Student: The target is an Immunity protein 63 domain-containing protein from Pseudomonadota: MTKIVQAVNAMISNPDKIKSVVPNGQEFFFIYKDKYKWSILKNEQEDYLLFYYAESMDLDEIINLSNSNWQHLNFIKYAVSEIRTREAAESFSELYTVVSEKAYGIDEMFKDIIADMDEDLPF

The starting minibinder is: QEEESEKIYSMADFFSEEEFEYFESLLEQAQEKGLISEQESHGMQRFLFMYAGSDEKQLRQEFEAFIEMLEELLAQ

Predicted structure:
Amino acid sequence: MTKIVQAVNAMISNPDKIKSVVPNGQEFFFIYKDKYKWSILKNEQEDYLLFYYAESMDLDEIINLSNSNWQHLNFIKYAVSEIRTREAAESFSELYTVVSEKAYGIDEMFKDIIADMDEDLPF
Amino acid sequence: QEEESEKIYSMADFFSEEEFEYFESLLEQAQEKGLISEQESHGMQRFLFMYAGSDEKQLRQEFEAFIEMLEELLAQ
Repeated sequence: MTKIVQAVNAMISNPDKIKSVVPNGQEFFFIYKDKYKWSILKNEQEDYLLFYYAESMDLDEIINLSNSNWQHLNFIKYAVSEIRTREAAESFSELYTVVSEKAYGIDEMFKDIIADMDEDLPF
Repeated sequence: QEEESEKIYSMADFFSEEEFEYFESLLEQAQEKGLISEQESHGMQRFLFMYAGSDEKQLRQEFEAFIEMLEELLAQ
């Protein structure tokens, strides 16, 4: 198992450490452990791509880079089509699902609504 | 087994500053005229990242296609 697949599995297992999720088209930007800046997307060819940004700037600065800055943005690209393992395909797909659901607050919406059922129980 | 080092890229590895300045100037002009949205502009920029490092021929083709499309929009 490659180092990136191990890292992705760790992020999936610690979703409370995935924060500041921002959608940008089909791409979702996020921060892991308040430090590591990433983005993930699924392209039209069903390939999953994961980018790590080796930058000290904030995620918002990365997302909103102007002409003078985005050409010099440093990144590492990981693609399932280049790794070519089922483990990578499953892990990247699951990370994409986790991150996309956080971007839209779906899990928190369900948790909040379902908690009303528990609060209505008389016993 | 050989351990592969992580390769760090920037878009400056693939295009000159003059090419970036021209492309971004076209994006700005198209946005100012309402021909593309801010989201579409960012989308075109981010689309190029998908080909960095692994398909440089396609990267060049898509960049040139965006240039041509923007030039056609602005020529209206």

Every structure and outcome here is a computed prediction, with no measurement behind it.

In the first step, how is binding affected by isoleucine in place of the binder's Ser10, arginine in place of Tyr51 and lysine in place of Ala52?

Tutor: Predicted binding suffers greatly. Loop residue Ser10 lies against target His72, Tyr51 grazes target Lys77, and Ala52 rests on target Phe75 while its backbone hydrogen-bonds to Lys77. The variant has no reliable pose. Two new positive charges near that lysine may be unwelcome, but neither is tested alone.

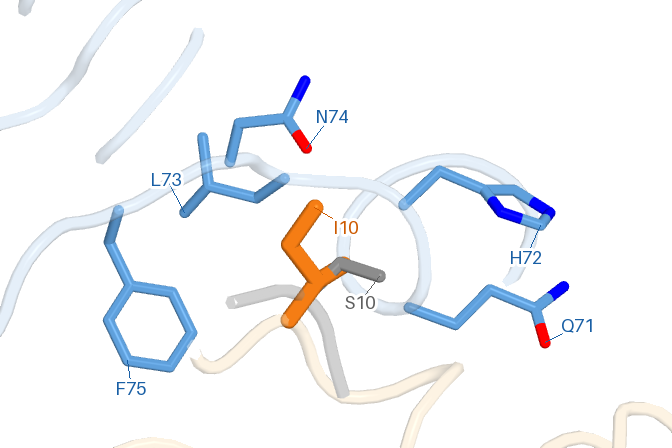
Isoleucine in place of Ser10, overlaid on the earlier pose near target His72, with the old side chain gray, the new orange and target residues blue. Here and below, any dashes link polar atoms that lie close in one sampled model; only those that persist from model to model count as bonds in the text.

Student: Do threonine in place of Lys7, arginine in place of Glu17 and glutamate in place of Arg46 improve, impair or maintain binding?

Tutor: They likely impair it severely, leaving no dependable pose. Lys7 and Glu17 are peripheral, but Arg46, in the second helix, forms a salt bridge with target Glu27, packs against Phe29 and hydrogen-bonds to Tyr53. Placing an acid opposite an acid is the chief suspect.

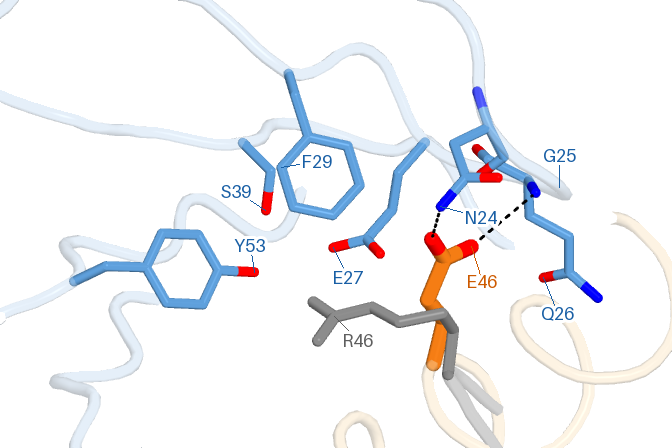
Glutamate in place of Arg46, near target Glu27, Phe29 and Tyr53.

Student: Does lysine in place of Phe47 make a stronger or weaker binder than the best design so far, the incumbent?

Tutor: Neither; predicted binding is equivalent, so the incumbent stays. Neither side chain holds a contact from this second-helix position. Binder Glu24 loses its hydrogen bond to target Trp70, at no evident cost.

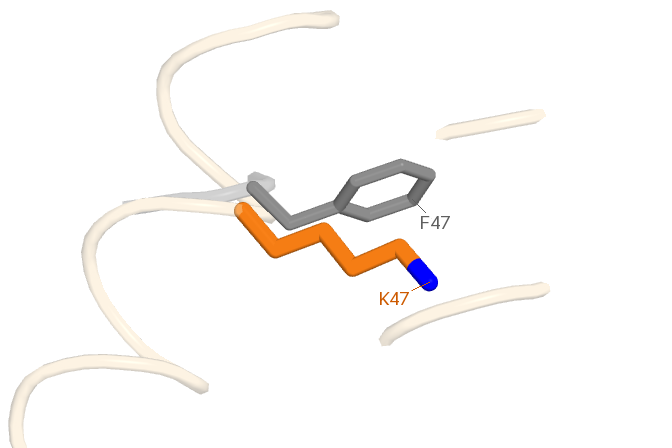
Lysine in place of Phe47, with no target residue nearby.

Student: Is arginine in place of Glu38 a gain-of-binding substitution?

Tutor: No, it is predicted to be neutral and is not kept. Glu38, in the second helix, has no lasting contact, and arginine only brushes target Asn64. The Glu24 hydrogen bond disappears again.

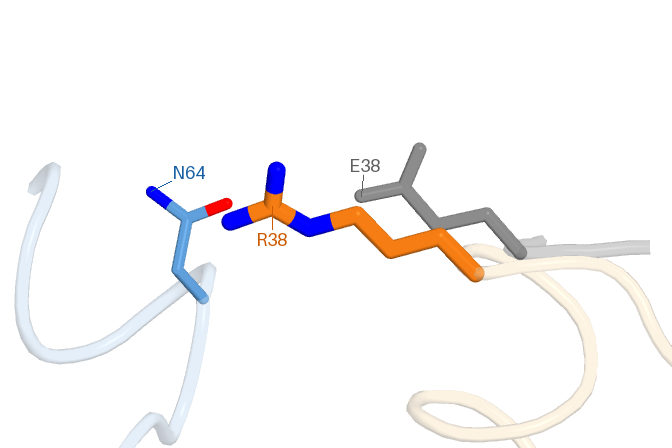
Arginine in place of Glu38, near target Asn64.

Student: Are phenylalanine in place of Glu24 and alanine in place of Glu32 an improvement or a regression?

Tutor: Neither; the modelled variant performs on par and is set aside. In the first helix, position 24 trades its hydrogen bond to target Trp70 for packing against Ser66, Asn67 and Trp70, perhaps an even exchange. Position 32 stays out of contact.

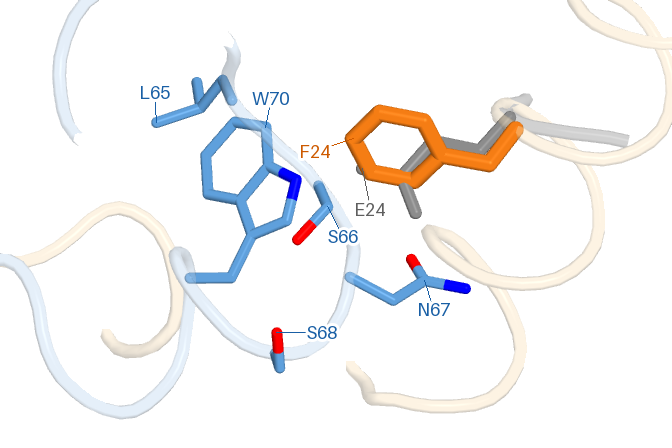
Phenylalanine in place of Glu24, near target Ser66, Asn67 and Trp70.

Student: Do arginine in place of Glu17, tryptophan in place of Glu24 and glutamine in place of Ala52 hurt or help?

Tutor: They hurt predicted binding badly, and no convincing complex emerges. Glu17 only skims target Gln71 and His72, and position 24 has already accepted an aromatic ring. Glutamine may be too large where Ala52 meets target Phe75, though the blame cannot be assigned.

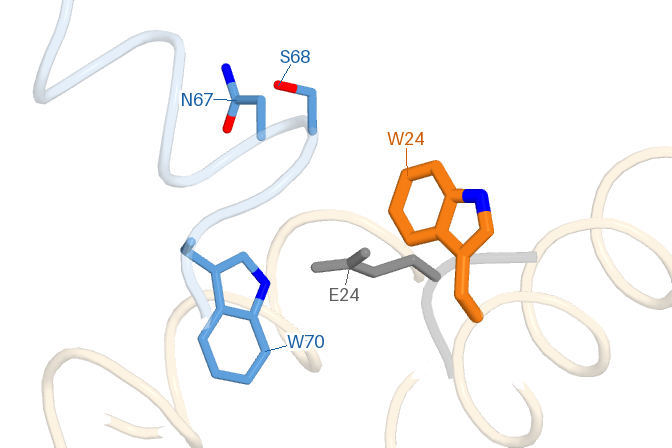
Tryptophan in place of Glu24, near target Asn67 and Trp70.

Student: What is the effect of glutamine in place of Glu28?

Tutor: Predicted binding is essentially unaltered, and the incumbent stands. This first-helix glutamate only grazes target Asn67 and glutamine makes no stable contact, so the charge seems to matter little.

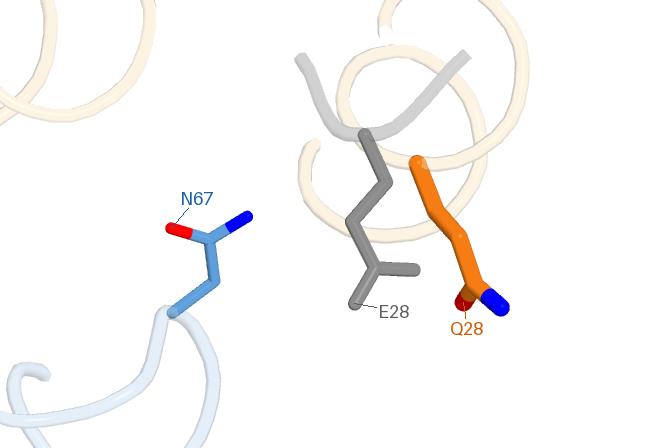
Glutamine in place of Glu28, near target Asn67.

Student: What would you estimate for arginine in place of Glu6 and glutamate in place of Ile8?

Tutor: They likely impair binding, and the pose becomes uncertain. In the binder's opening loop, Glu6 lies against target Ile76 and hydrogen-bonds to Tyr78, while Ile8 packs against Asn74 and Ile76. Reversing one charge and putting another on a hydrophobic contact could each loosen the loop.

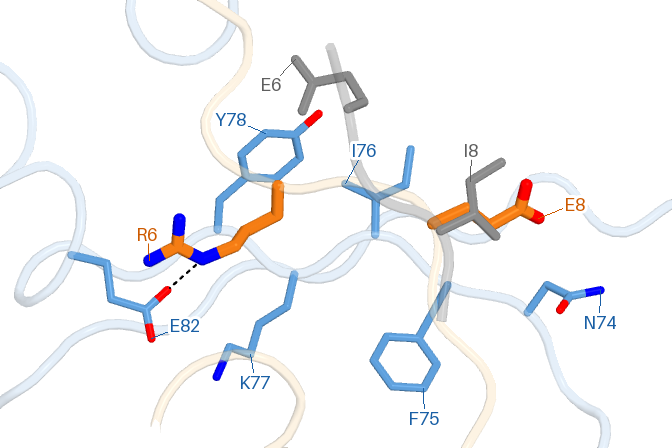
Arginine in place of Glu6 and glutamate in place of Ile8, near target Asn74, Ile76 and Tyr78.

Student: Is the binder stronger or weaker with asparagine in place of Met11 and leucine in place of Glu24?

Tutor: Much weaker, by prediction, with no trustworthy pose. Loop residue Met11 nestles against target Trp70, Gln71 and Phe75, and its backbone pairs with Gln71. Short, polar asparagine would suit those rings poorly, making it a likelier cause than the change at the more tolerant position 24.

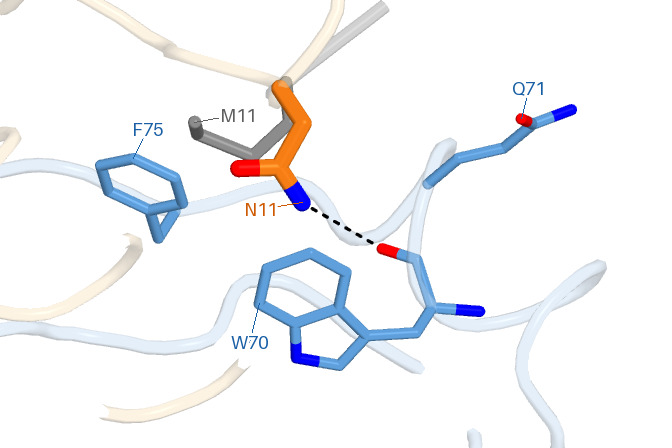
Asparagine in place of Met11, near target Trp70, Gln71 and Phe75.

Student: Does glutamate in place of Met50 gain binding?

Tutor: Yes, it gains predicted binding and becomes the incumbent. Met50, in the second helix, packs against target Leu41 and Leu49. Glutamate keeps the Leu49 contact and the backbone hydrogen bond to target Lys77. Its charge may complement that lysine, but no salt bridge appears, so the contacts leave the gain unexplained.

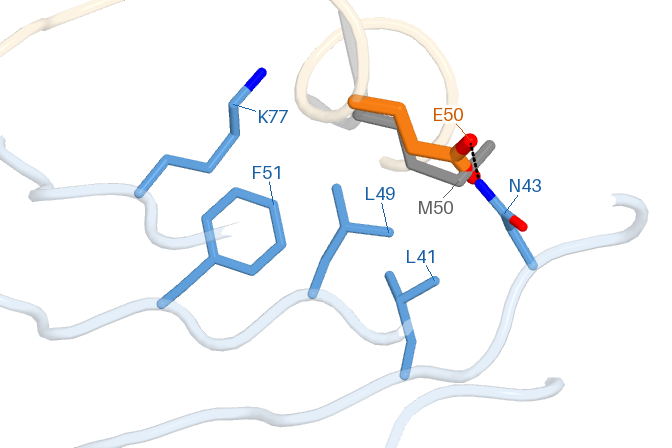
Glutamate in place of Met50, near target Leu41, Leu49 and Lys77.

Student: Is valine in place of Arg46 an improvement or a regression?

Tutor: A large predicted regression, with no settled pose. Valine has neither the charge to pair with target Glu27 nor a side-chain donor for Tyr53, and it favors helices less. This substitution comes alone, so it shows how much the model depends on the arginine.

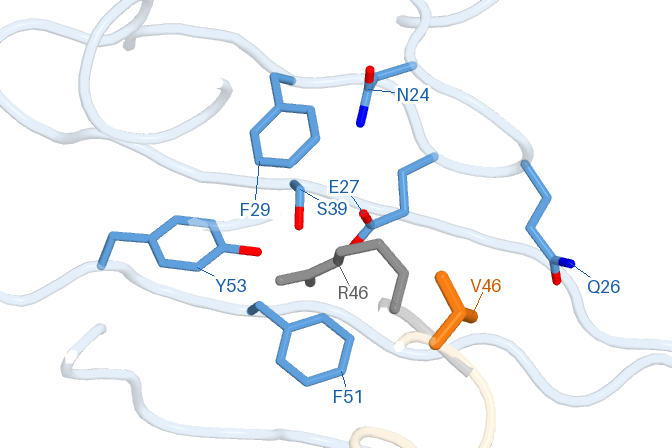
Valine in place of Arg46, near target Glu27, Phe29 and Tyr53.

Student: Does leucine in place of Gln45 hurt or help?

Tutor: Neither, in the prediction, so glutamine stays. In the incumbent, this second-helix residue hydrogen-bonds to target Asn67 and packs against Trp70. Leucine keeps only the packing. Meanwhile, binder Phe23 leaves Trp70 and binder His42 gains a hydrogen bond to target Asn24.

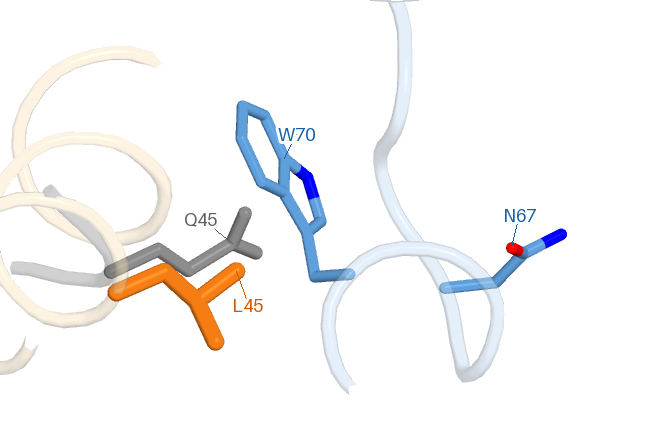
Leucine in place of Gln45, near target Asn67 and Trp70.

Student: How would you characterise aspartate in place of both Glu6 and Glu24, with glutamine in place of Leu27?

Tutor: Favourable: predicted binding improves, and all three are carried forward. Asp6 keeps the hydrogen bond to target Tyr78 but sheds the packing. Asp24 preserves the incumbent's contacts with target Asn67, Ser68 and Trp70, while position 27 loses a faint touch on Asn67. No new contact accounts for the gain.

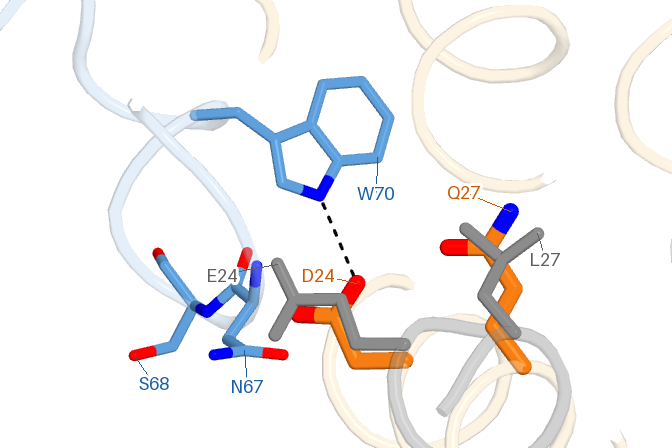
Aspartate in place of Glu24 and glutamine in place of Leu27, near target Asn67, Ser68 and Trp70.

Student: Does alanine in place of both Glu4 and Met11 improve, impair or maintain binding?

Tutor: It likely impairs binding sharply. Position 4, in the opening loop, loses its hold on target Lys3. Ala11 still touches target Trp70 and Gln71 but loses Phe75 and the backbone pairing with Gln71. Together with the asparagine variant, this suggests a long hydrophobic side chain belongs there, though neither substitution came alone.

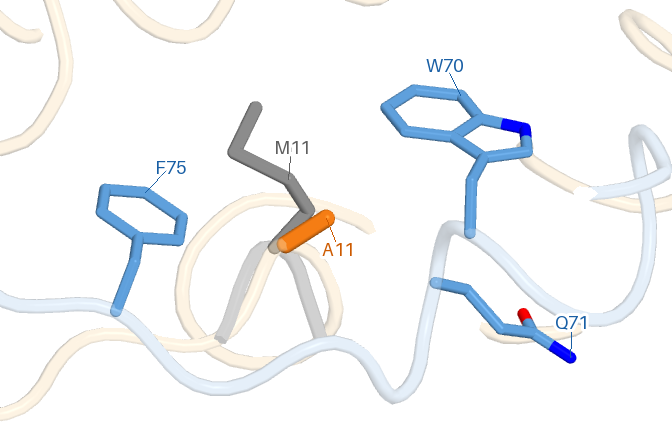
Alanine in place of Met11, near target Trp70, Gln71 and Phe75.

Student: Do glycine in place of Asp24 and glutamate in place of Gln31 give a stronger or weaker binder?

Tutor: A stronger one, as modelled, and it becomes the incumbent. Glycine gives up the hydrogen bonds to target Ser68 and Trp70. Farther along the first helix, previously uninvolved position 31 now hydrogen-bonds to target Asn67, and binder Gln27 packs against it. The helix may settle better there, but the credit cannot be divided.

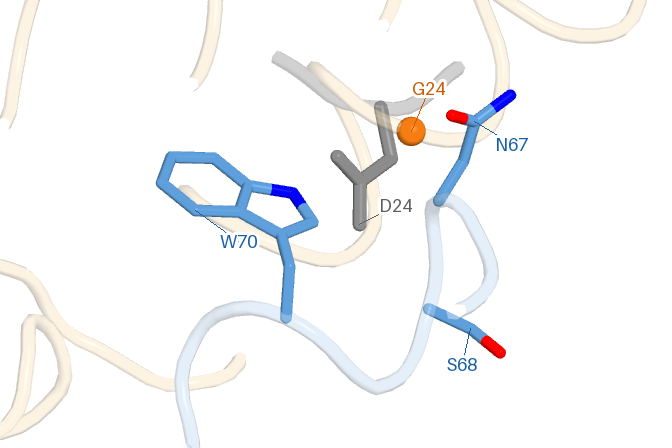
Glycine in place of Asp24, near target Asn67, Ser68 and Trp70.

Student: Is binding gained with serine in place of Asp6, leucine in place of Ile8 and tyrosine in place of Leu48?

Tutor: No, predicted binding falls steeply. Ser6 keeps the hydrogen bond to target Tyr78 but not the packing the incumbent has there. Leu8 shifts from target Ile76 to Phe75, and Tyr48 presses on Trp70, which leucine only brushed. Binder Glu31 and Ser54 lose hydrogen bonds while others form, suggesting a less favorable seating.

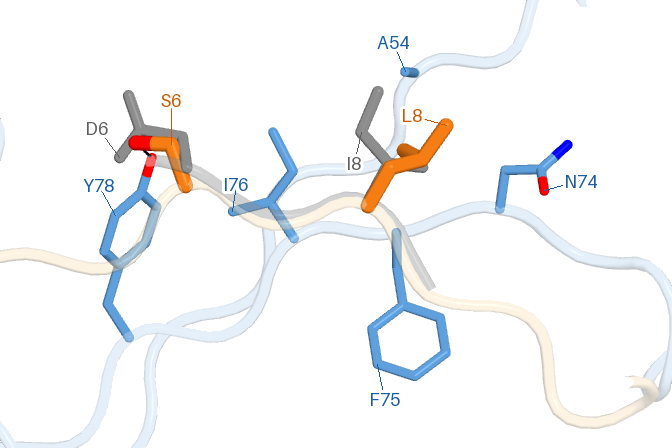
Serine in place of Asp6 and leucine in place of Ile8, near target Phe75, Ile76 and Tyr78.

Student: Would serine in place of Gln45 be an improvement or a regression?

Tutor: A large regression is predicted. Serine packs against target Trp70 and hydrogen-bonds to it, but loses Asn67, as do binder Gln27 and Glu31. Leucine was tolerated earlier without bonding to Asn67, so side-chain size may matter more than that bond.

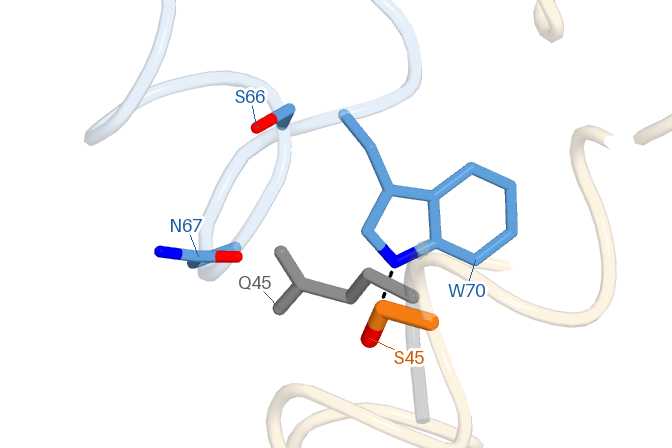
Serine in place of Gln45, near target Asn67 and Trp70.

Student: Do leucine in place of Ser5, threonine in place of Ser10 and arginine in place of Phe49 hurt or help?

Tutor: They hurt predicted binding greatly. Leu5 gains target Thr2, and Thr10 moves from His72 to Leu73 and Asn74. Phe49, in the second helix, sits among target Phe51, Trp70, Leu73 and Phe75. Arginine there loses Leu73 and takes the salt bridge with target Glu27 away from binder Arg46. A charge in this hydrophobic cluster is the likeliest problem.

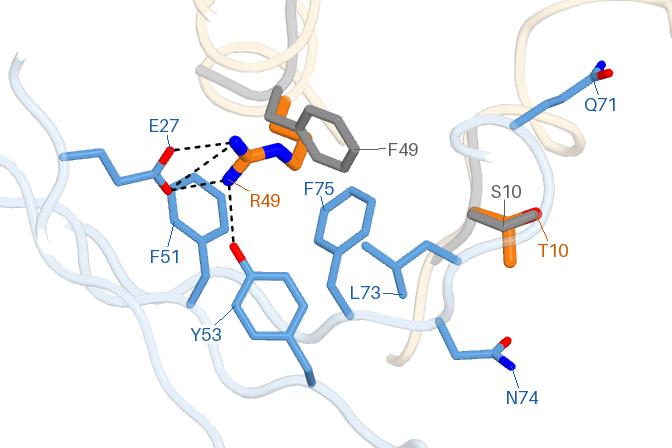
Arginine in place of Phe49 and threonine in place of Ser10, near target Glu27, Phe51, Leu73 and Phe75.

Student: What is the effect of glutamine in place of Glu17, asparagine in place of Gln39 and serine in place of Glu50?

Tutor: Predicted binding suffers greatly. Positions 17 and 39 make faint contacts at most. In the incumbent, Glu50 packs against target Leu41 and Leu49, whereas serine keeps only the backbone hydrogen bond to Lys77. The lost reach or charge may be responsible.

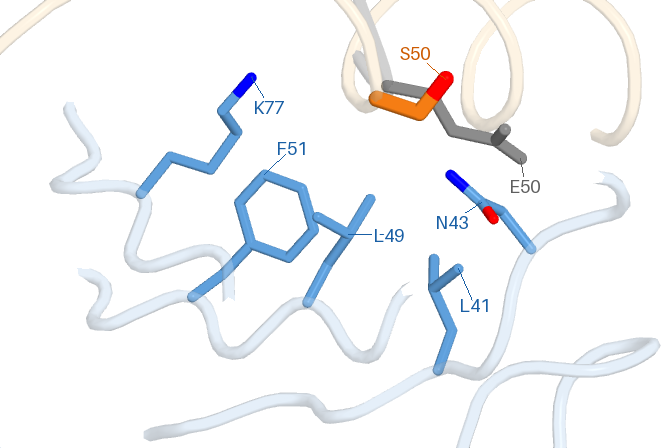
Serine in place of Glu50, near target Leu41, Leu49 and Lys77.

Student: Which design is best overall?

Tutor: The one carrying Asp6, Gly24, Gln27, Glu31 and Glu50, which has a confidently modelled interface and is predicted to bind far better than the start: QEEESDKIYSMADFFSEEEFEYFGSLQEQAEEKGLISEQESHGMQRFLFEYAGSDEKQLRQEFEAFIEMLEELLAQ

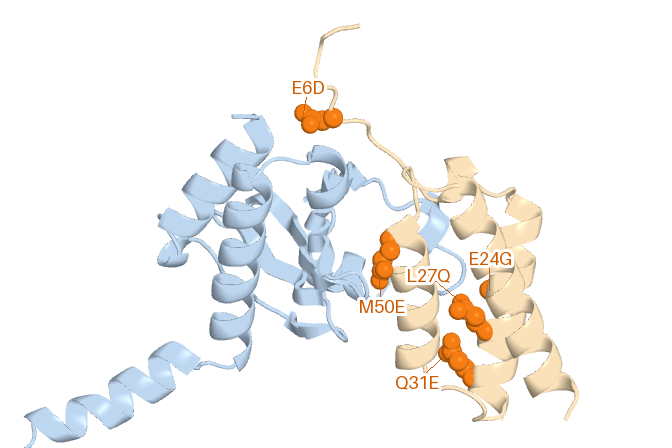
The final complex, with the target pale blue, the binder pale orange and the substituted side chains as orange spheres.

Student: What does this target want from a binder?

Tutor: The predictions favor hydrophobic side chains, binder Met11 and Phe49, against target Trp70 and Phe75, and Arg46 paired with target Glu27. The opening loop lies along the target, with backbone bonds from Tyr9, Met11 and Ala12, Ile8 against target Ile76 and an acid at 6 bonding to Tyr78. They also favor glutamate at 50, a side chain as large as glutamine or leucine at 45, and polar partners for target Asn67. Position 24 accepts very different residues.

They disfavor replacing Arg46 or shrinking Gln45 to serine. On the less certain evidence of combined substitutions, avoid shortening positions 11 and 50, putting a charge at 8 or 49, and enlarging Ala52.